User: Which surface does this minibinder cover? Its target is a lysozyme inhibitor LprI family protein from an unclassified Anaerobiospirillum.

Target: MKKYLSALAFGSLVSTSAMAEFSPDFQQCMDMSNGVTGAVIACCDAESARQEARINDALNAVMSSSISEESKAKLKAHHDAWMKYRDSARDFYRTMENNVYLVVASQAETEMLNAQAEYLESILKYEEL

Starting binder: MEKIEADITFDEEEKKLFLDEESKDVKVKVIAYKSEDGYYLEDFEVNNTKFSEEDIQTIAAIVYKHLVRENGSDNLLNVVEQVLEELKKLQ

Here is the predicted structure of the unmutated complex.
Amino acid sequence: MKKYLSALAFGSLVSTSAMAEFSPDFQQCMDMSNGVTGAVIACCDAESARQEARINDALNAVMSSSISEESKAKLKAHHDAWMKYRDSARDFYRTMENNVYLVVASQAETEMLNAQAEYLESILKYEEL
Amino acid sequence: MEKIEADITFDEEEKKLFLDEESKDVKVKVIAYKSEDGYYLEDFEVNNTKFSEEDIQTIAAIVYKHLVRENGSDNLLNVVEQVLEELKKLQ
């Protein structure tokens, strides 16, 4: 039951997010996990690390660009607020005792990170950076 | 030749992912080298040889996570698949 429930729930979220910028390695990791809850969570956490790198790279590129210092300050403030938003979601999930939340939390964080990475990268695209 | 090396012990969150208590104290060493189509396993060491099939999958995925975090690189799955096969051979 745990193996099947985790695979179904994660597969649903992954399929939705797989149209975004998730890495090919993520899907291969999920296939290799064979639906094992611990392995599924570790695959999500690895992909979250990749998405964090995307975020950091994009943010650094925008902050090094020729946009105004006021714009850079506002973006930094926005990103700092987003990080607090992400951390609060993580803190919430950690209080929940149902084991399904271990998988849900990892999936949700991966999706939050991907969305922030795409947001920051869209700024680079519009500024032709 | 570019090499990566990881000496892995599981943190408290990672330990929660295992079914068996014995799996929680496992240490893994991985040495891999980079080629044009990805990373390949050069050396693999583990301090325990008996794991459930589910915990084998979990170890392999955690190794992948650590390699991604430390190297930030794509195409690490060849190493991870080889780690998985080495763990299966030890059973």
């Amino acid at each position: 039951m745990k193996k099947y429930l985790s695979a179904l729930a994660f597969g649903s979220l992954v399929s939705t997010s797989a149209m975004a910028e998730f890495s090919p390695d993520f899907q291969q990791c999920m296939d290799m996990s064979n639906g094992v809850t611990g392995a599924v969570i570790a695959c999500c956490d690895a992909e979250s690390a990749r998405q964090e790198a995307r975020i950091n790279d994009a943010l650094n590129a925008v902050m090094s660009s020729s946009i105004s210092e006021e714009s850079k300050a506002k973006l930094k403030a926005h990103h700092d607020a987003w990080m607090k938003y992400r951390d609060s979601a993580r803190d919430f999930y950690r209080t929940m005792e149902n084991n399904v939340y271990l998988v849900v939390a990892s999936q949700a964080e991966t999706e939050m990170l991907n969305a922030q990475a795409e947001y920051l990268e869209s700024i680079l695209k519009y500024e032709e950076l | 030749m570019e090499k990566i090396e990881a000496d892995i012990t599981f943190d408290e969150e990672e330990k929660k992912l295992f079914l068996d208590e014995e799996s929680k104290d496992v240490k893994v060493k991985v040495i891999a080298y980079k080629s044009e189509d990805g990373y390949y396993l050069e050396d693999f060491e583990v301090n325990n040889t008996k794991f459930s099939e589910e915990d084998i999958q979990t170890i392999a995925a955690i190794v992948y996570k650590h390699l991604v975090r430390e190297n930030g690189s794509d195409n690490l799955l060849n190493v991870v698949e080889q780690v998985l096969e080495e763990l299966k051979k030890l059973q």

Model: The 91-residue binder covers a mostly helical patch, chiefly with its third and fourth helices. The target's Cys29, Met32, Val36, Gly38, Ala39, Ile41 and Ala46 offer a largely nonpolar surface, while its Asp25, Asp45 and Arg50 supply charges. All structures and binding effects here are model predictions, so experiments might show something different.

User: Would you expect changing the binder's Val68 to Glu to destabilise the complex?

Model: Yes, the complex is likely destabilised. Val68, in helix 3, rests against the target's Ala46 and Arg50. Glu forms a salt bridge with that arginine, but gives up the packing and brings a negative charge near target Asp25. The backbone hydrogen bonds from binder Ser73 and Asn75 also disappear. These costs seem to outweigh the new bridge, so the starting sequence remains the working design.

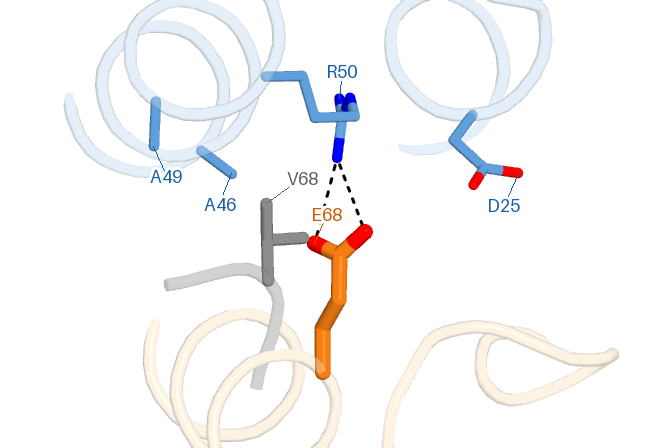
Val68 to Glu, with the old side chain gray, the new one orange, and target Asp25, Ala46, Ala49 and Arg50 blue. Here and below, any dashes link polar atoms that lie close in one sampled model; a bond that most other predictions lack is treated as absent in the text.

User: Real talk, is Thr58 to Leu bad news for binding?

Model: Yes, predicted binding suffers. Thr58, in helix 3, lies against target Gly38 and hydrogen bonds to the backbone of target Ala39. Leu keeps the glycine contact but has no hydroxyl for the bond, and it may fit less well so close to the target's backbone. Thr stays.

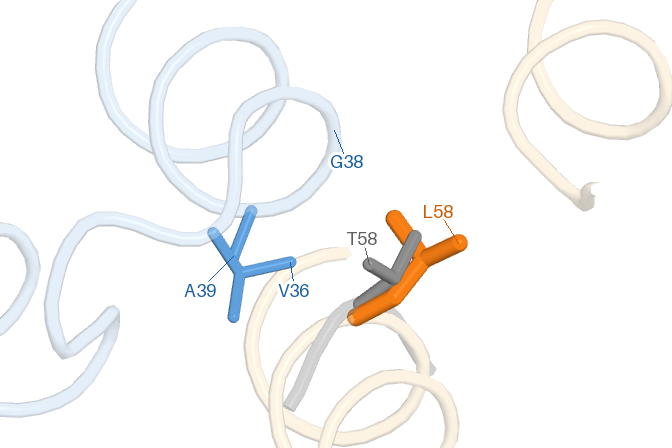
Thr58 to Leu beside target Val36, Gly38 and Ala39.

User: Explain what Leu17 to Ile does to binding.

Model: It is predicted to impair binding. Both side chains reach from helix 1 to target Gly38 and Ile41, and the variant even adds a salt bridge between binder Glu13 and target Arg94. The contacts don't explain the decline. Leu is kept.

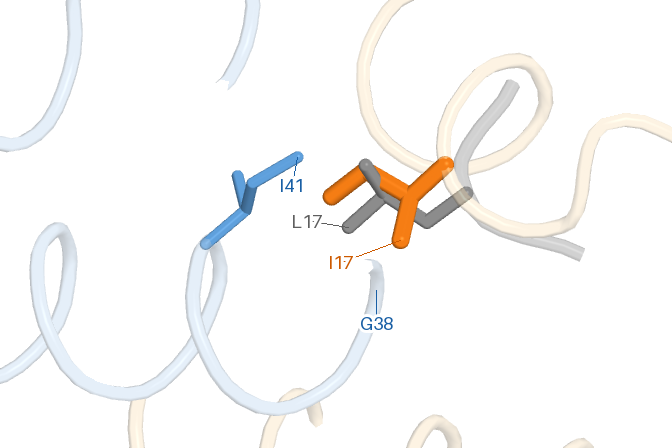
Leu17 to Ile with target Gly38 and Ile41.

User: If you tried Tyr64 to Ile, what outcome would you anticipate?

Model: A large decline in predicted binding. Tyr64, in helix 3, spans the target's Asp25, Cys29 and Ala46 and hydrogen bonds to its Arg50. With Ile, the binder cannot be placed reliably, so the new contacts are unknown. A side chain that branches next to the backbone may fit poorly where the flat ring lies. Tyr stays.

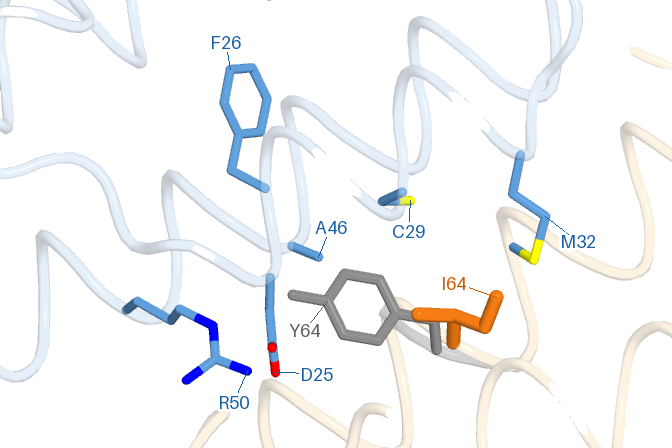
Tyr64 to Ile laid onto the working design's pose, near target Asp25, Cys29, Ala46 and Arg50.

User: Would you expect Lys65 to Ala to destabilise the complex?

Model: Yes, it is likely less stable. The long Lys65 side chain in helix 3 lies along target Asp45 and Ala46, whereas Ala reaches only the latter. Binder Ser73 and Asn75 lose their backbone hydrogen bonds too. Both reach and a positive charge near the aspartate plausibly help, and Lys is retained.

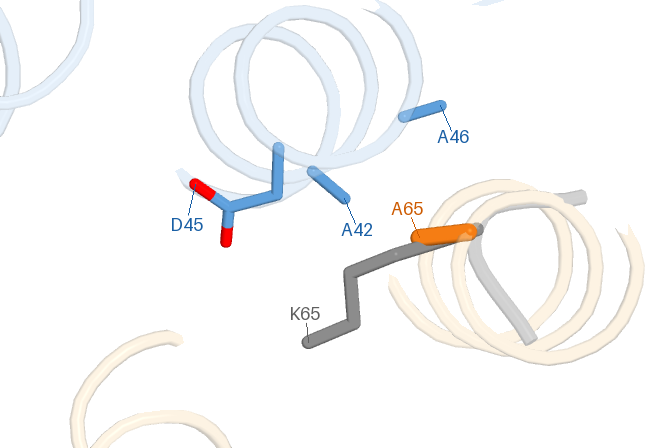
Lys65 to Ala facing target Ala42, Asp45 and Ala46.

User: Is Leu84 to His bad news for binding?

Model: Yes, binding is expected to suffer. Leu84, in helix 4, leans on target Met32, while His finds no lasting contact with the target. The polar ring is probably a poorer partner for methionine's greasy side chain. The working design keeps Leu.

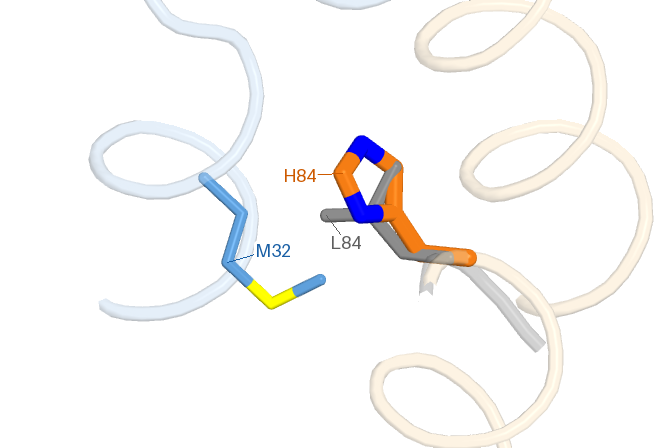
Leu84 to His with target Met32.

User: Explain how Ile62 to Leu affects binding.

Model: It enhances predicted binding. Ile62, in helix 3, only grazes target Ala42, but Leu settles against it, and binder Lys65 gains a salt bridge with target Asp45. Moving the branch one carbon outward seems to put nonpolar bulk where the alanine can meet it. This variant becomes the working design.

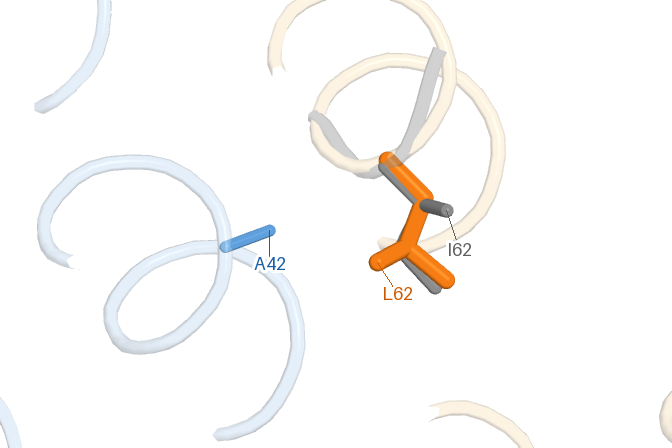
Ile62 to Leu next to target Ala42.

User: What would you anticipate from Tyr64 to Asn?

Model: Essentially no change in computed binding. Asn only brushes target Cys29, Ala46 and Arg50. Binder Val68 also leaves target Ala46, and binder Leu76 loses its backbone hydrogen bond to target Asp25. In exchange, binder Leu77 meets target Met32 and binder Glu81 hydrogen bonds to target Gln28, which may offset the missing ring. The edit is not carried forward.

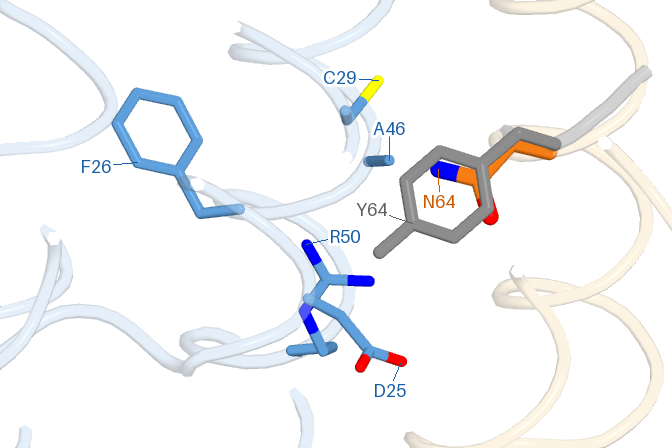
Tyr64 to Asn among target Asp25, Phe26, Cys29, Ala46 and Arg50.

User: Would Leu84 to Lys destabilise the complex?

Model: Yes, that is the prediction. Lys makes only glancing contact with target Met32. Binder Leu77 and Glu81 pick up contacts with that methionine, and binder Tyr64 gains a hydrogen bond to target Asp25, but these apparently fail to make up for trading a hydrophobic side chain for a charged one. Leu stays.

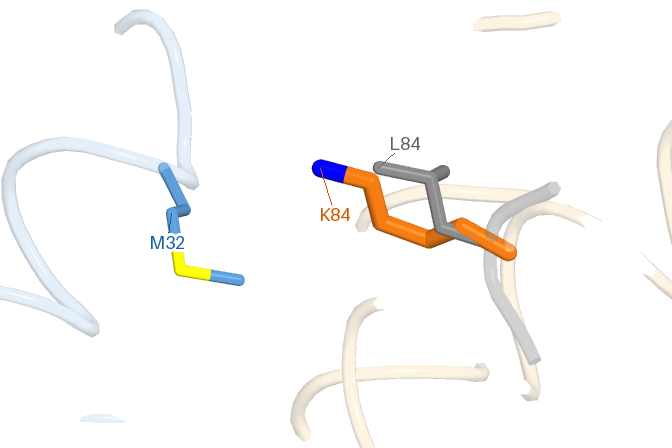
Leu84 to Lys beside target Met32.

User: Real talk, is Tyr64 to Ile bad news now that the binder has Leu62?

Model: Yes, modelled binding suffers badly. Tyr covers target Asp25, Cys29 and Ala46 in the working design, and the variant again has no trustworthy placement. Since Asn is tolerated, losing the ring cannot be the whole story, and Ile's own shape may be at fault. Tyr remains.

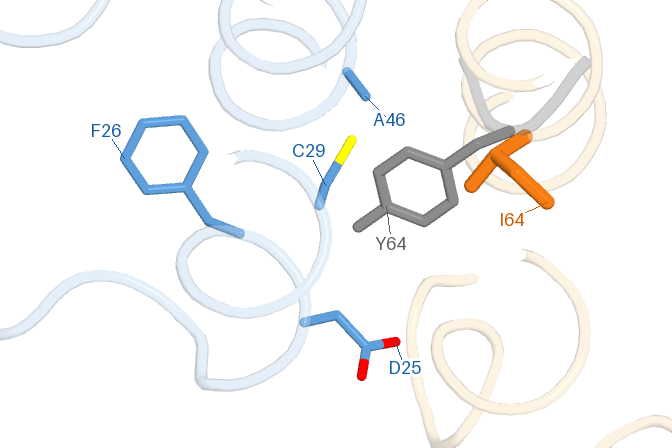
Tyr64 to Ile overlaid on the working design's pose, with target Asp25, Phe26, Cys29 and Ala46.

User: Explain what Ala61 to Lys does to binding.

Model: It is predicted to impair binding severely. Ala61, in helix 3, sits against target Ala39 in the midst of the interface. No dependable arrangement of the complex emerges with Lys. One plausible reason is that a long, charged side chain would be buried in largely nonpolar surroundings without a partner. Ala is kept.

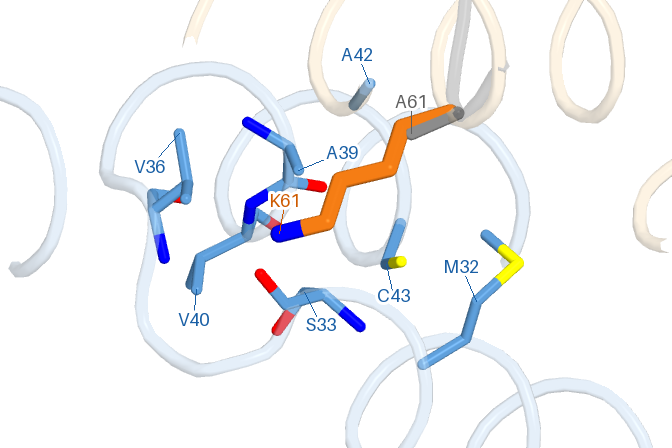
Ala61 to Lys laid onto the working design's pose, near target Met32, Ser33, Ala39, Ala42 and Cys43.

User: If you tried Leu76 to Lys, what would you anticipate?

Model: Essentially no change in predicted binding. Leu76, in helix 4, hydrogen bonds to target Asp25 through its backbone, while Lys has just a faint contact with that residue. The leucine side chain makes no packing contact with the target, which may be why it is replaceable. The working design stays as it is.

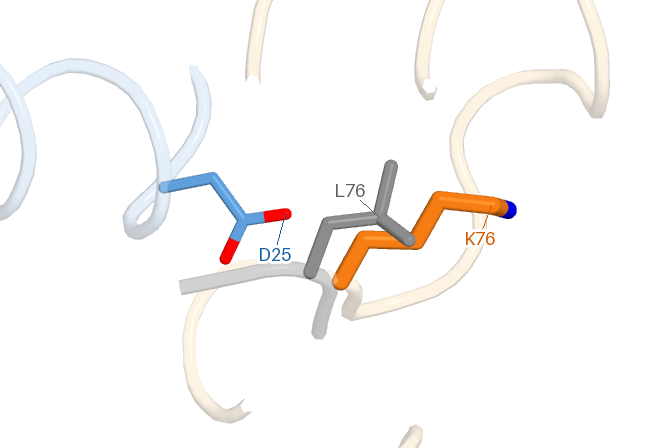
Leu76 to Lys with target Asp25.

User: Would you expect Leu62 to Val to destabilise the complex?

Model: No, stability likely stays about the same. The shorter Val hardly reaches target Ala42, and the salt bridge from binder Lys65 to target Asp45 is lost. Those are the very contacts that arrive with Leu, so they don't explain this result and may not fully explain Leu's advantage over Ile. Leu is retained.

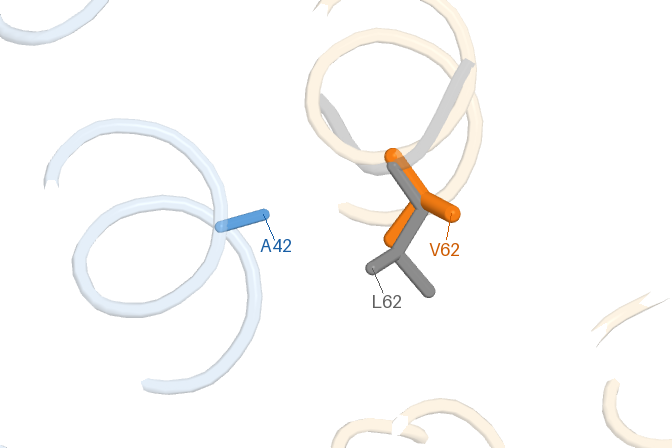
Leu62 to Val beside target Ala42.

User: Is Leu84 to Ile bad news for binding?

Model: No, the prediction is neutral. Ile touches target Met32 more lightly than Leu does, while binder Leu77 and Glu81 gain contacts with it. Lys brings those same gains yet fares worse, which suggests that hydrophobic character matters at this position. With no advantage to Ile, Leu stays.

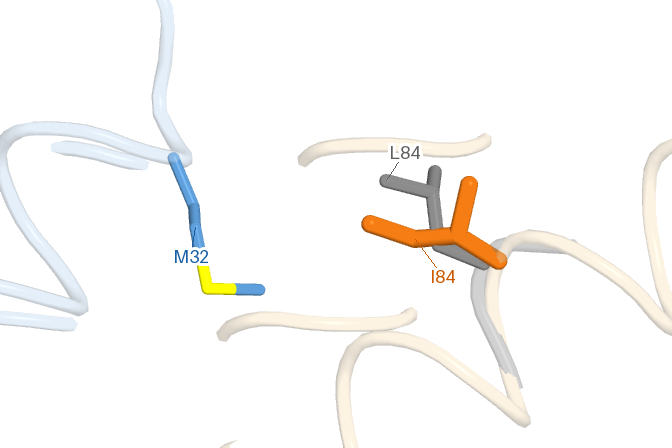
Leu84 to Ile next to target Met32.

User: Explain the effect of Leu84 to Asn.

Model: It impairs computed binding. The short, polar Asn loses Leu's hold on target Met32 and finds no other consistent partner, although binder Glu81 now meets the methionine. This agrees with His and Lys in pointing to a preference for an aliphatic side chain. The edit is dropped.

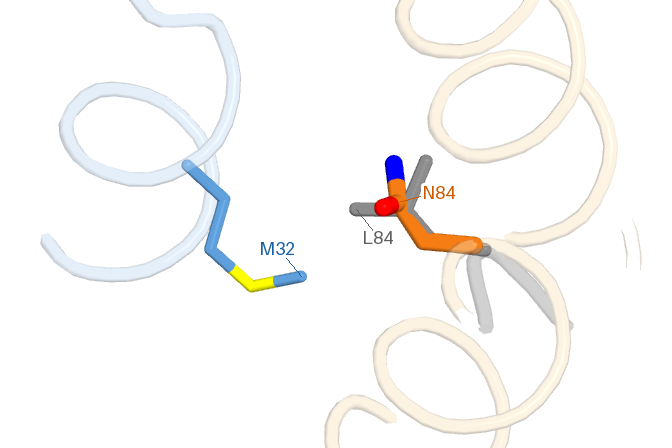
Leu84 to Asn with target Met32.

User: What outcome would you anticipate for Thr58 to Ser?

Model: A decline in predicted binding. Both residues lie against target Gly38, and neither this variant nor the working design shows the earlier hydrogen bond to target Ala39. The contacts therefore leave the loss unexplained. With Leu also worse, Thr's particular size and shape may suit this spot, and it stays.

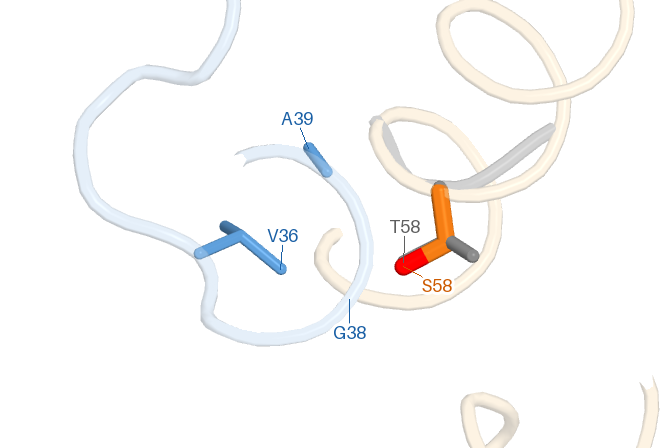
Thr58 to Ser facing target Val36, Gly38 and Ala39.

User: Would you expect Tyr64 to Ala to destabilise the complex?

Model: Yes, it is likely destabilised. Ala loses the ring's contacts with target Asp25 and Cys29 and scarcely reaches target Ala46, while binder Val68 swaps that alanine for target Ala49. The lost coverage probably goes uncompensated, as the helix 4 gains seen with Asn are absent. The penalty is milder than with Ile, but Tyr is kept.

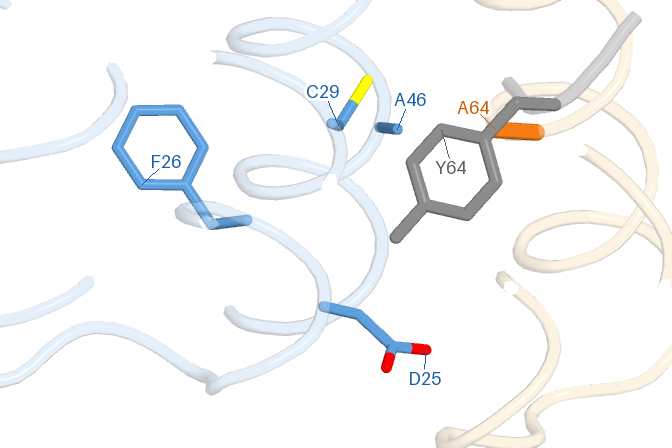
Tyr64 to Ala among target Asp25, Phe26, Cys29 and Ala46.

User: Real talk, is Gln57 to Ile bad news for binding?

Model: No, good news: predicted binding rises. Gln57, in helix 3, rests on Val36 in a target loop. Ile keeps that contact and adds one with target Ser33. A compact hydrophobic side chain probably matches the valine better than a flexible amide does. Ile57 joins Leu62 in the working design.

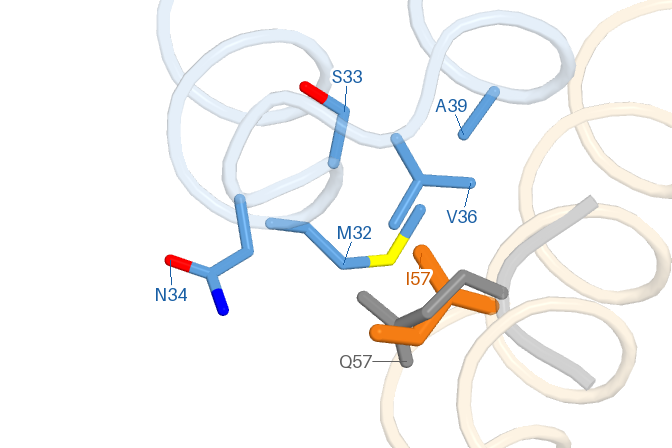
Gln57 to Ile near target Met32, Ser33, Asn34, Val36 and Ala39.

User: Explain what Ala61 to Leu does to binding.

Model: It leaves modelled binding about unchanged. Leu keeps the contact with target Ala39 and extends to target Cys29, Met32 and Ser33, and binder Glu81 also meets the methionine. However, binder Ile57, Ala60 and Tyr64 lose contact with target Val36, Met32 and Asp25, respectively. Gains and losses seem to cancel, and this tolerance of bulk suggests that Lys's trouble here is mainly charge. Ala stays.

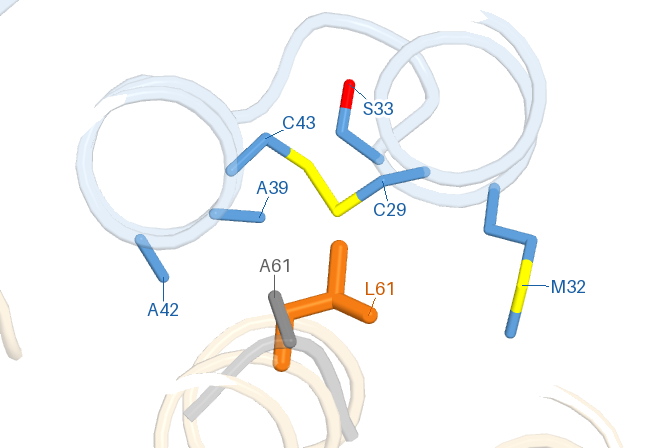
Ala61 to Leu with target Cys29, Met32, Ser33, Ala39, Ala42 and Cys43.

User: Which design comes out best overall?

Model: The one combining Ile62 to Leu with Gln57 to Ile. It is predicted to bind far better than the starting binder, and its interface is modelled with confidence.

Final binder: MEKIEADITFDEEEKKLFLDEESKDVKVKVIAYKSEDGYYLEDFEVNNTKFSEEDIITIAALVYKHLVRENGSDNLLNVVEQVLEELKKLQ

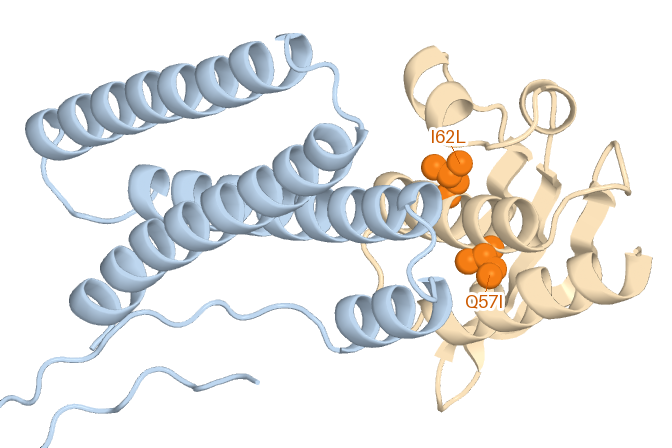
The final complex, with the target pale blue, the binder pale orange, and binder Ile57 and Leu62 as orange spheres.

User: So what does this target want from a binder?

Model: The predictions favor a helix that lays nonpolar side chains over the target's small residues: binder Ile57 on target Ser33 and Val36, binder Ala61 on target Ala39, and binder Leu62 on target Ala42. Leu at 61 and Val at 62 are tolerated without benefit. Around target Gly38, they favor Thr at binder position 58 and Leu at 17.

Toward the charged end of the patch, binder Tyr64 spans target Asp25, Cys29, Ala46 and Arg50, and only Asn matches it among the replacements tried. Binder Lys65 pairs with target Asp45, while binder Val68 covers target Ala46 and Arg50. The binder's residues 73 to 76 add polar links to target Arg50 and Asp25, though these are little tested. Target Met32 is best served by an aliphatic Leu or Ile at binder position 84.

The predictions argue most strongly against Ile at binder position 64 and Lys at 61. They also disfavor Ala at 64 or 65, Leu or Ser at 58, Ile at 17, polar or charged residues at 84, and Glu at 68, where a salt bridge comes with a like charge nearby.